Interviewer: Which surface does this nanobody cover on its target, a carbohydrate-binding protein from Bacteroidota?

The target sequence is: MSGVQTENCSEGGLNVGWIDAGDWMAYNSINFPASGTYRIEYRVASISGATLSSDLNSGSIQLGQVTIPATGGWQNWTTVSQTVTINAGTYNFGIYAVTGGWNINWFKIYQ

The starting nanobody is: EVQLVESGGGLVQPGGSLRLSCAASGYAISLLSTGWYRQAPGKGREFVAAIFISGSTLYADSVKGRFTISRDNSKNTVYLQMNSLRAEDTAVYYCAAGSYGEGYRSYWGQGTQVTVSS

Designer: It covers strands and neighbouring loops, including target G22 to A26, S58 to Q62, and Y96 to V98. Numbering runs sequentially along each chain, without an antibody scheme. Every structure and effect here is a computed prediction, not a measurement.

Interviewer: Does R105M, in the binder's CDR3, raise, lower or preserve binding?

Designer: It lowers predicted binding. R105 forms a salt bridge with target D20, which methionine cannot do. The variant has no reliable pose, though, so the cause is uncertain. The start remains the working design.

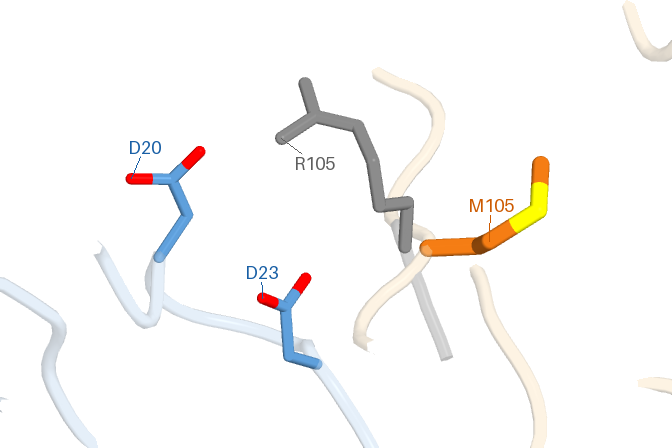
R105M overlaid on the earlier pose near target D20 and D23, with the old side chain gray, the new orange and target residues blue. Here and below, any dashes link polar atoms that lie close in one sampled model; a bond that most other predictions lack is treated as absent in the text.

Interviewer: Are G98S and E102P, both in CDR3, bad news?

Designer: No, predicted binding rises, and this becomes the working design. Serine 98 brushes target G22, D23 and W24, where glycine only grazes G22. Position 102 makes no steady contact either way, though proline may stiffen the loop. Elsewhere, binder S56 gains a hydrogen bond to target Q62, while Y100 loses its bonds to target N28 and N92, and Y104 leaves target V16. Neither edit can take sole credit.

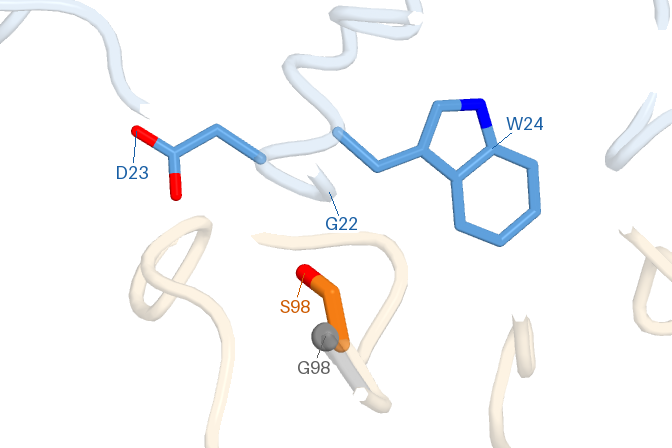
G98S beside target G22, D23 and W24.

Interviewer: How would you characterise I53Y in CDR2, together with Y100I and Y104N?

Designer: Strongly unfavourable in the prediction. I53 and Y100 both rest against target W24 and S58, while Y104 lies on target D23 and M25. Removing both rings while enlarging position 53 plausibly spoils that fit, but no dependable pose emerges.

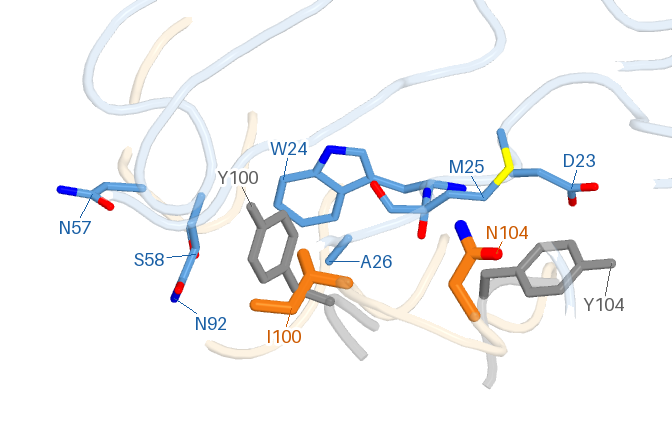
Y104N and Y100I overlaid on the earlier pose around target D23, W24, M25 and A26.

Interviewer: Suppose I claim S33W, in CDR1, makes a better binder. Do you agree?

Designer: I disagree; it is predicted to bind far worse. The small serine sits against target W24. Tryptophan may be too bulky there, although the variant cannot be placed with confidence.

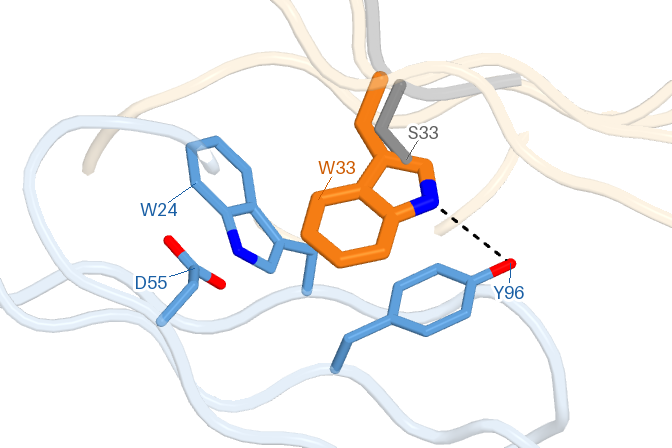
S33W near target W24, D55 and Y96.

Interviewer: Which binds more strongly, the working design or a variant with Y100F and Y104F?

Designer: The working design, by a wide predicted margin. Although only the hydroxyls go, the binder adopts a different pose. Residue 100 moves from target W24, A26 and S58 to I19 and D23. Residue 104 loses its backbone bond to target W24 and lies against C9, N15, M25 and I104. This pair cannot tell us which edit is responsible.

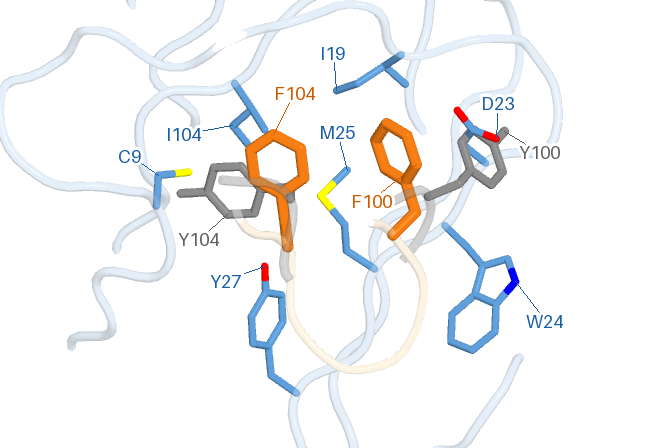
Y104F and Y100F, with the old binder overlaid on the new pose, near target C9, I19, D23 and M25.

Interviewer: What does Y100R alone do to binding?

Designer: It lowers it sharply in the prediction. Arginine keeps tyrosine's contacts with target W24, A26 and S58, and adds a hydrogen bond to S58, so the contacts don't explain the drop. Perhaps a flexible, charged chain suits this patch less than a flat ring.

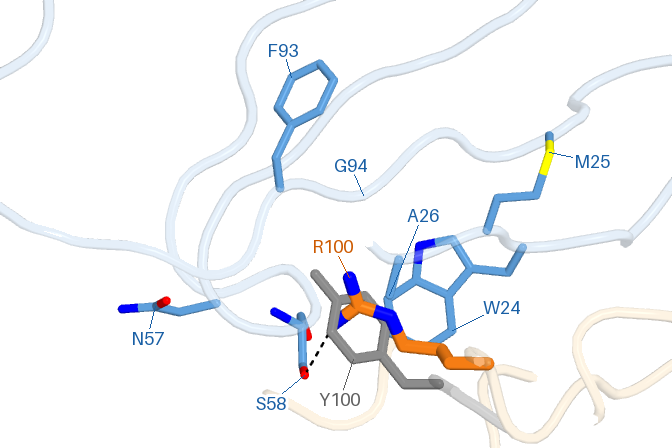
Y100R beside target W24, A26 and S58.

Interviewer: Is combining I53T, S56D and S98H bad news?

Designer: Yes, predicted binding suffers badly, with no trustworthy pose. Threonine offers target W24 less hydrophobic surface than I53. Aspartate puts a charge where S56 bonds to target Q62 and the G59 backbone, and histidine adds bulk near target G22. Any of these could contribute.

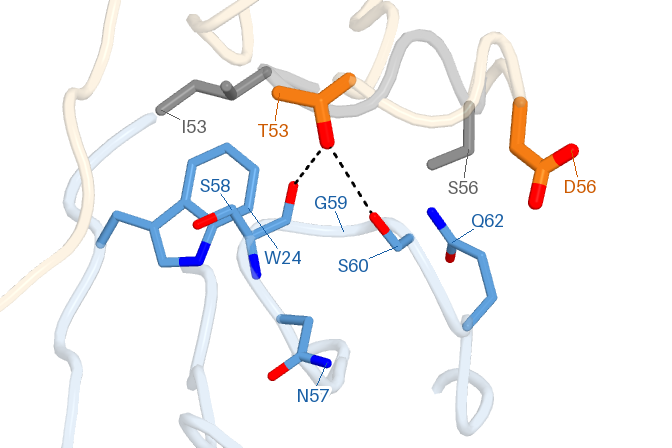
I53T and S56D near target W24, S58, G59 and Q62.

Interviewer: How would you describe the effect of S54L with R105Y?

Designer: Very unfavourable, as modelled. S54, in CDR2, hydrogen-bonds to the target backbone from S58 to S60, where leucine may not fit. R105 now pairs with target D23 and bonds to the W18 backbone, and tyrosine lacks its charge. Without a credible pose, I cannot apportion blame.

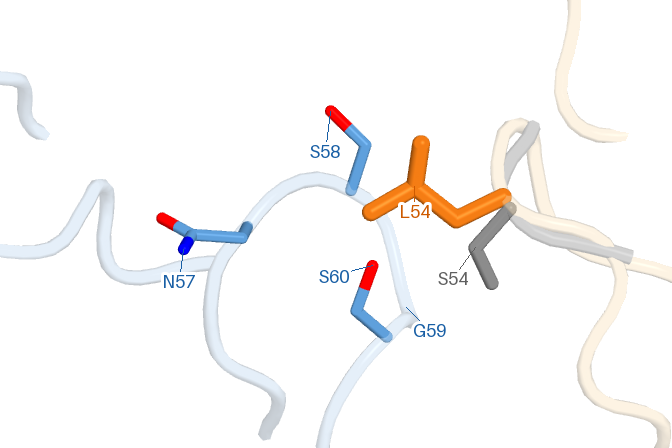
S54L overlaid on the earlier pose beside target S58, G59 and S60.

Interviewer: I propose that S98N with S106D improves on the working design. Agreed?

Designer: No, expected binding is far weaker, and the pose is unresolved. Binder S106 hydrogen-bonds to target D23 and the A21 backbone. Aspartate would put negative charge beside D23, and asparagine may crowd the small space at 98.

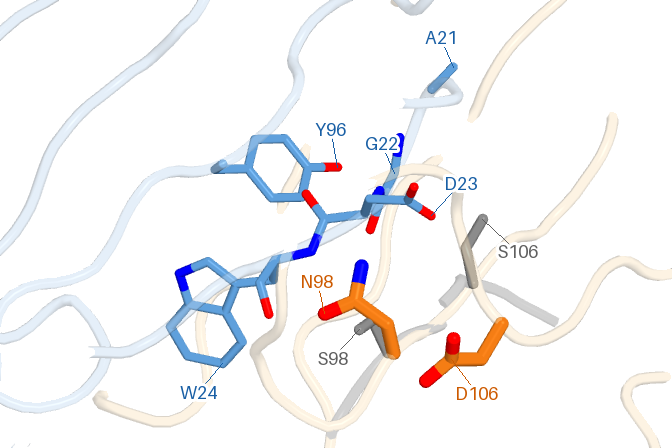
S106D and S98N overlaid on the earlier pose near target A21, G22, D23 and W24.

Interviewer: Where does a variant with Y104F, R105T and S106T rank?

Designer: Far below the working design in predicted binding. This CDR3 stretch runs along target A21 to M25. The edits remove a hydroxyl, drop the salt bridge to D23 and add branching at 106, which might disturb its hydrogen bonds. No firm pose settles the matter.

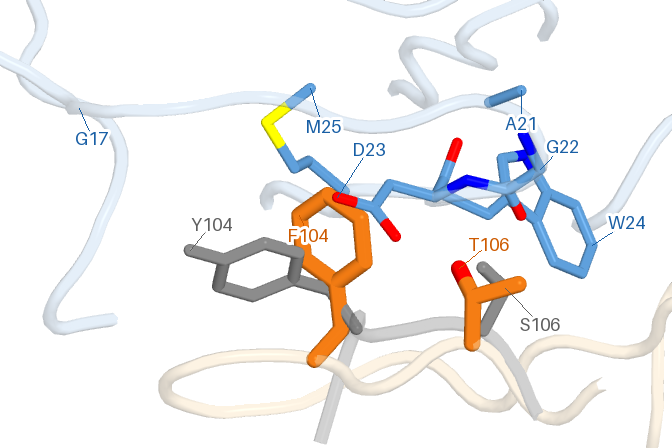
Y104F and S106T overlaid on the earlier pose along target A21 to M25.

Interviewer: Do S54T, Y100D and S106L together raise or lower binding?

Designer: They lower predicted binding greatly, leaving no convincing pose. Threonine adds a methyl against the target's S58 loop, aspartate removes the ring beside target W24, and leucine lacks a hydroxyl for target D23. Their effects cannot be separated.

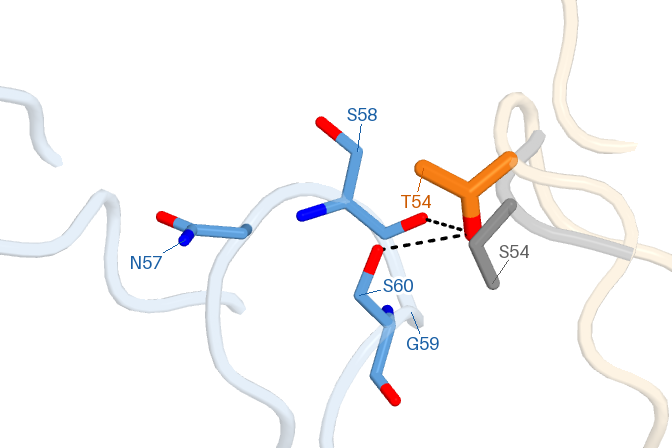
S54T beside target S58, G59 and S60.

Interviewer: Do L58Y, Y104W and R105Y spell trouble?

Designer: Yes, modelled binding suffers heavily. Binder L58, in CDR2, only skims target S53, Q65 and V98, while 104 and 105 both meet target D23. Larger rings may overfill these sites, but the placement is too uncertain to tell.

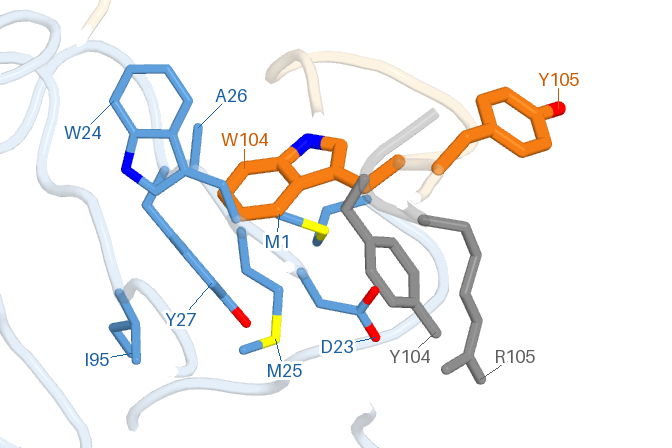
Y104W and R105Y overlaid on the earlier pose near target D23, W24 and M25.

Interviewer: How would you characterise R105S alone?

Designer: Neutral: predicted binding is about the same, so the working design stays. Serine gives up the salt bridge to target D23 and the bond to the W18 backbone, and merely brushes D23. Those interactions therefore seem dispensable, and lost charge alone is a poor explanation for methionine's earlier result.

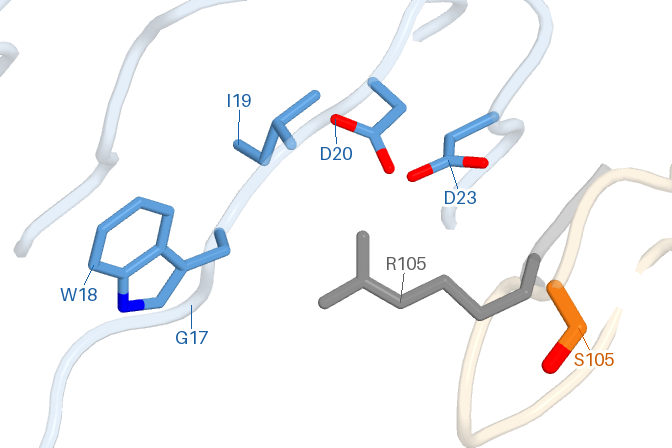
R105S near target W18, D20 and D23.

Interviewer: Say I claim S98L with Y100F binds better. Agree or disagree?

Designer: Disagree; it is predicted to be far worse, with no settled pose. Leucine may crowd target G22 to W24, which S98 touches lightly. Phenylalanine removes the hydroxyl from the ring resting on target W24 and A26. Either could matter.

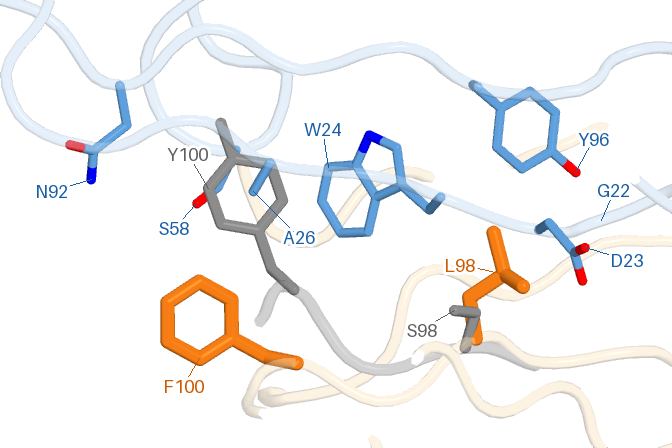
Y100F and S98L overlaid on the earlier pose near target G22, W24 and A26.

Interviewer: How does a variant with S54G, S99K and Y104F rank against the working design?

Designer: It is predicted to be far stronger and becomes the working design. Glycine 54 keeps the backbone bond to target S58 while shedding serine's other contacts. Lysine 99, like serine, only grazes target W24. F104 keeps tyrosine's contacts and adds target V16, so that hydroxyl seems unnecessary. Binder S56 gains a backbone bond to target G59 and packing against Q62, and S98 bonds to the target G22 backbone. Glycine may let CDR2 settle closer, but no edit is isolated.

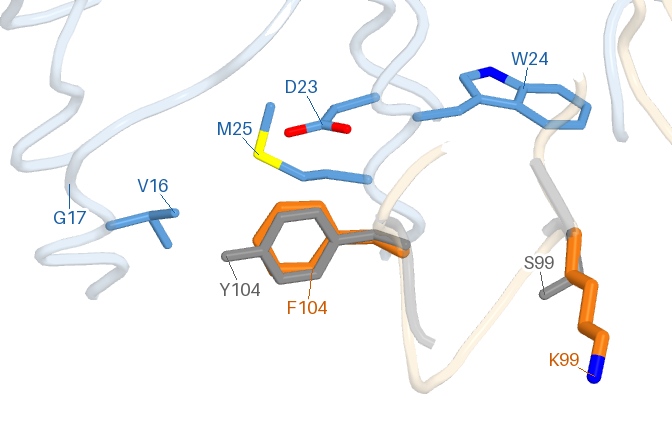
Y104F and S99K near target V16, D23, W24 and M25.

Interviewer: What do F52L and G54F, both in CDR2, do to binding?

Designer: They lower it steeply in the prediction. F52 nestles among target W24, G59 and Y96, and leucine offers less surface. Phenylalanine at 54 may block the backbone's approach to target S58. Both are inferences, since the pose is unreliable.

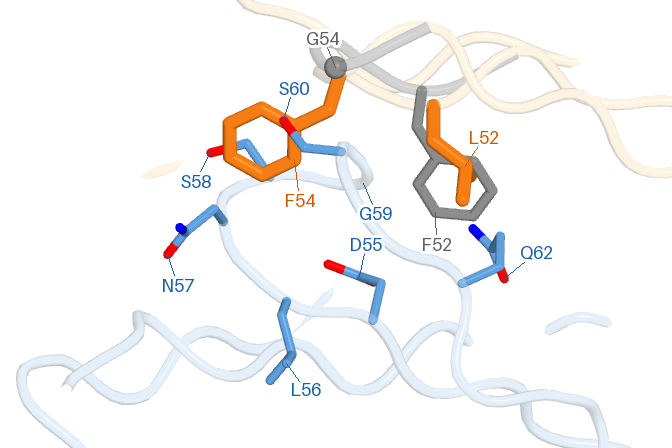
F52L and G54F overlaid on the earlier pose near target D55, S58, G59 and Q62.

Interviewer: Is S33L bad news?

Designer: No, predicted binding rises, and the edit is kept. Serine touches target W24, whereas leucine reaches both W24 and Y96. It seems to fill the space between these rings without tryptophan's bulk. Binder F52 also gains contact with target S58, binder L58 meets target Y96, and Y100 regains its bond to target N28.

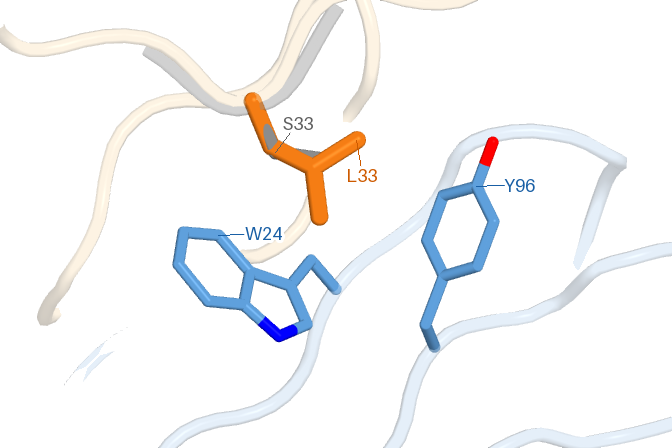
S33L beside target W24 and Y96.

Interviewer: Which design comes out best overall?

Designer: That one, carrying S33L, S54G, G98S, S99K, E102P and Y104F. It is predicted to bind far better than the start, with a confidently modelled interface.

Its sequence is: EVQLVESGGGLVQPGGSLRLSCAASGYAISLLLTGWYRQAPGKGREFVAAIFIGGSTLYADSVKGRFTISRDNSKNTVYLQMNSLRAEDTAVYYCAASKYGPGFRSYWGQGTQVTVSS

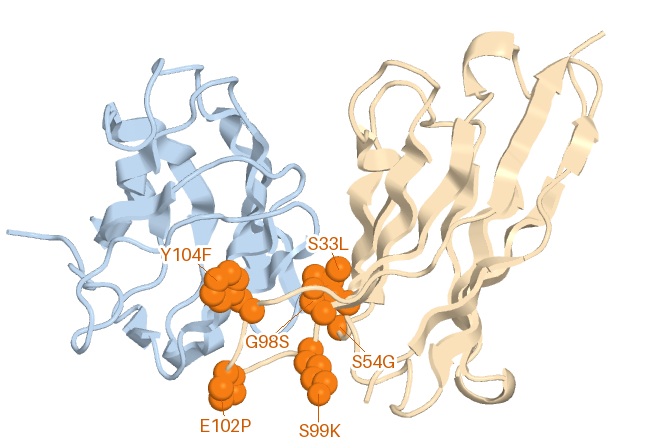
The final complex, with the target pale blue, the binder pale orange and side chains that differ from the start as orange spheres.

Interviewer: So what does this target want from a binder?

Designer: The predictions favour hydrophobic cover for target W24 and Y96, supplied by binder L33, F52 and I53. They favour tyrosine at 100, whose hydroxyl can reach target N28 and N92, and phenylalanine at 104 against target V16 and M25. Small residues suit the close approaches: G54 and S56 along target S58 to Q62, and S98 and S106 along target A21 to W24. Framework Y37, F47 and W108 also contribute contacts, though no variant tests them.

Position 105 seems not to need its charge, although methionine fares worse. The predictions argue against tryptophan at 33 and arginine at 100. With less certainty, since those edits come in groups, they also disfavour other replacements for Y100 and anything larger than serine at 54, 98 or 106.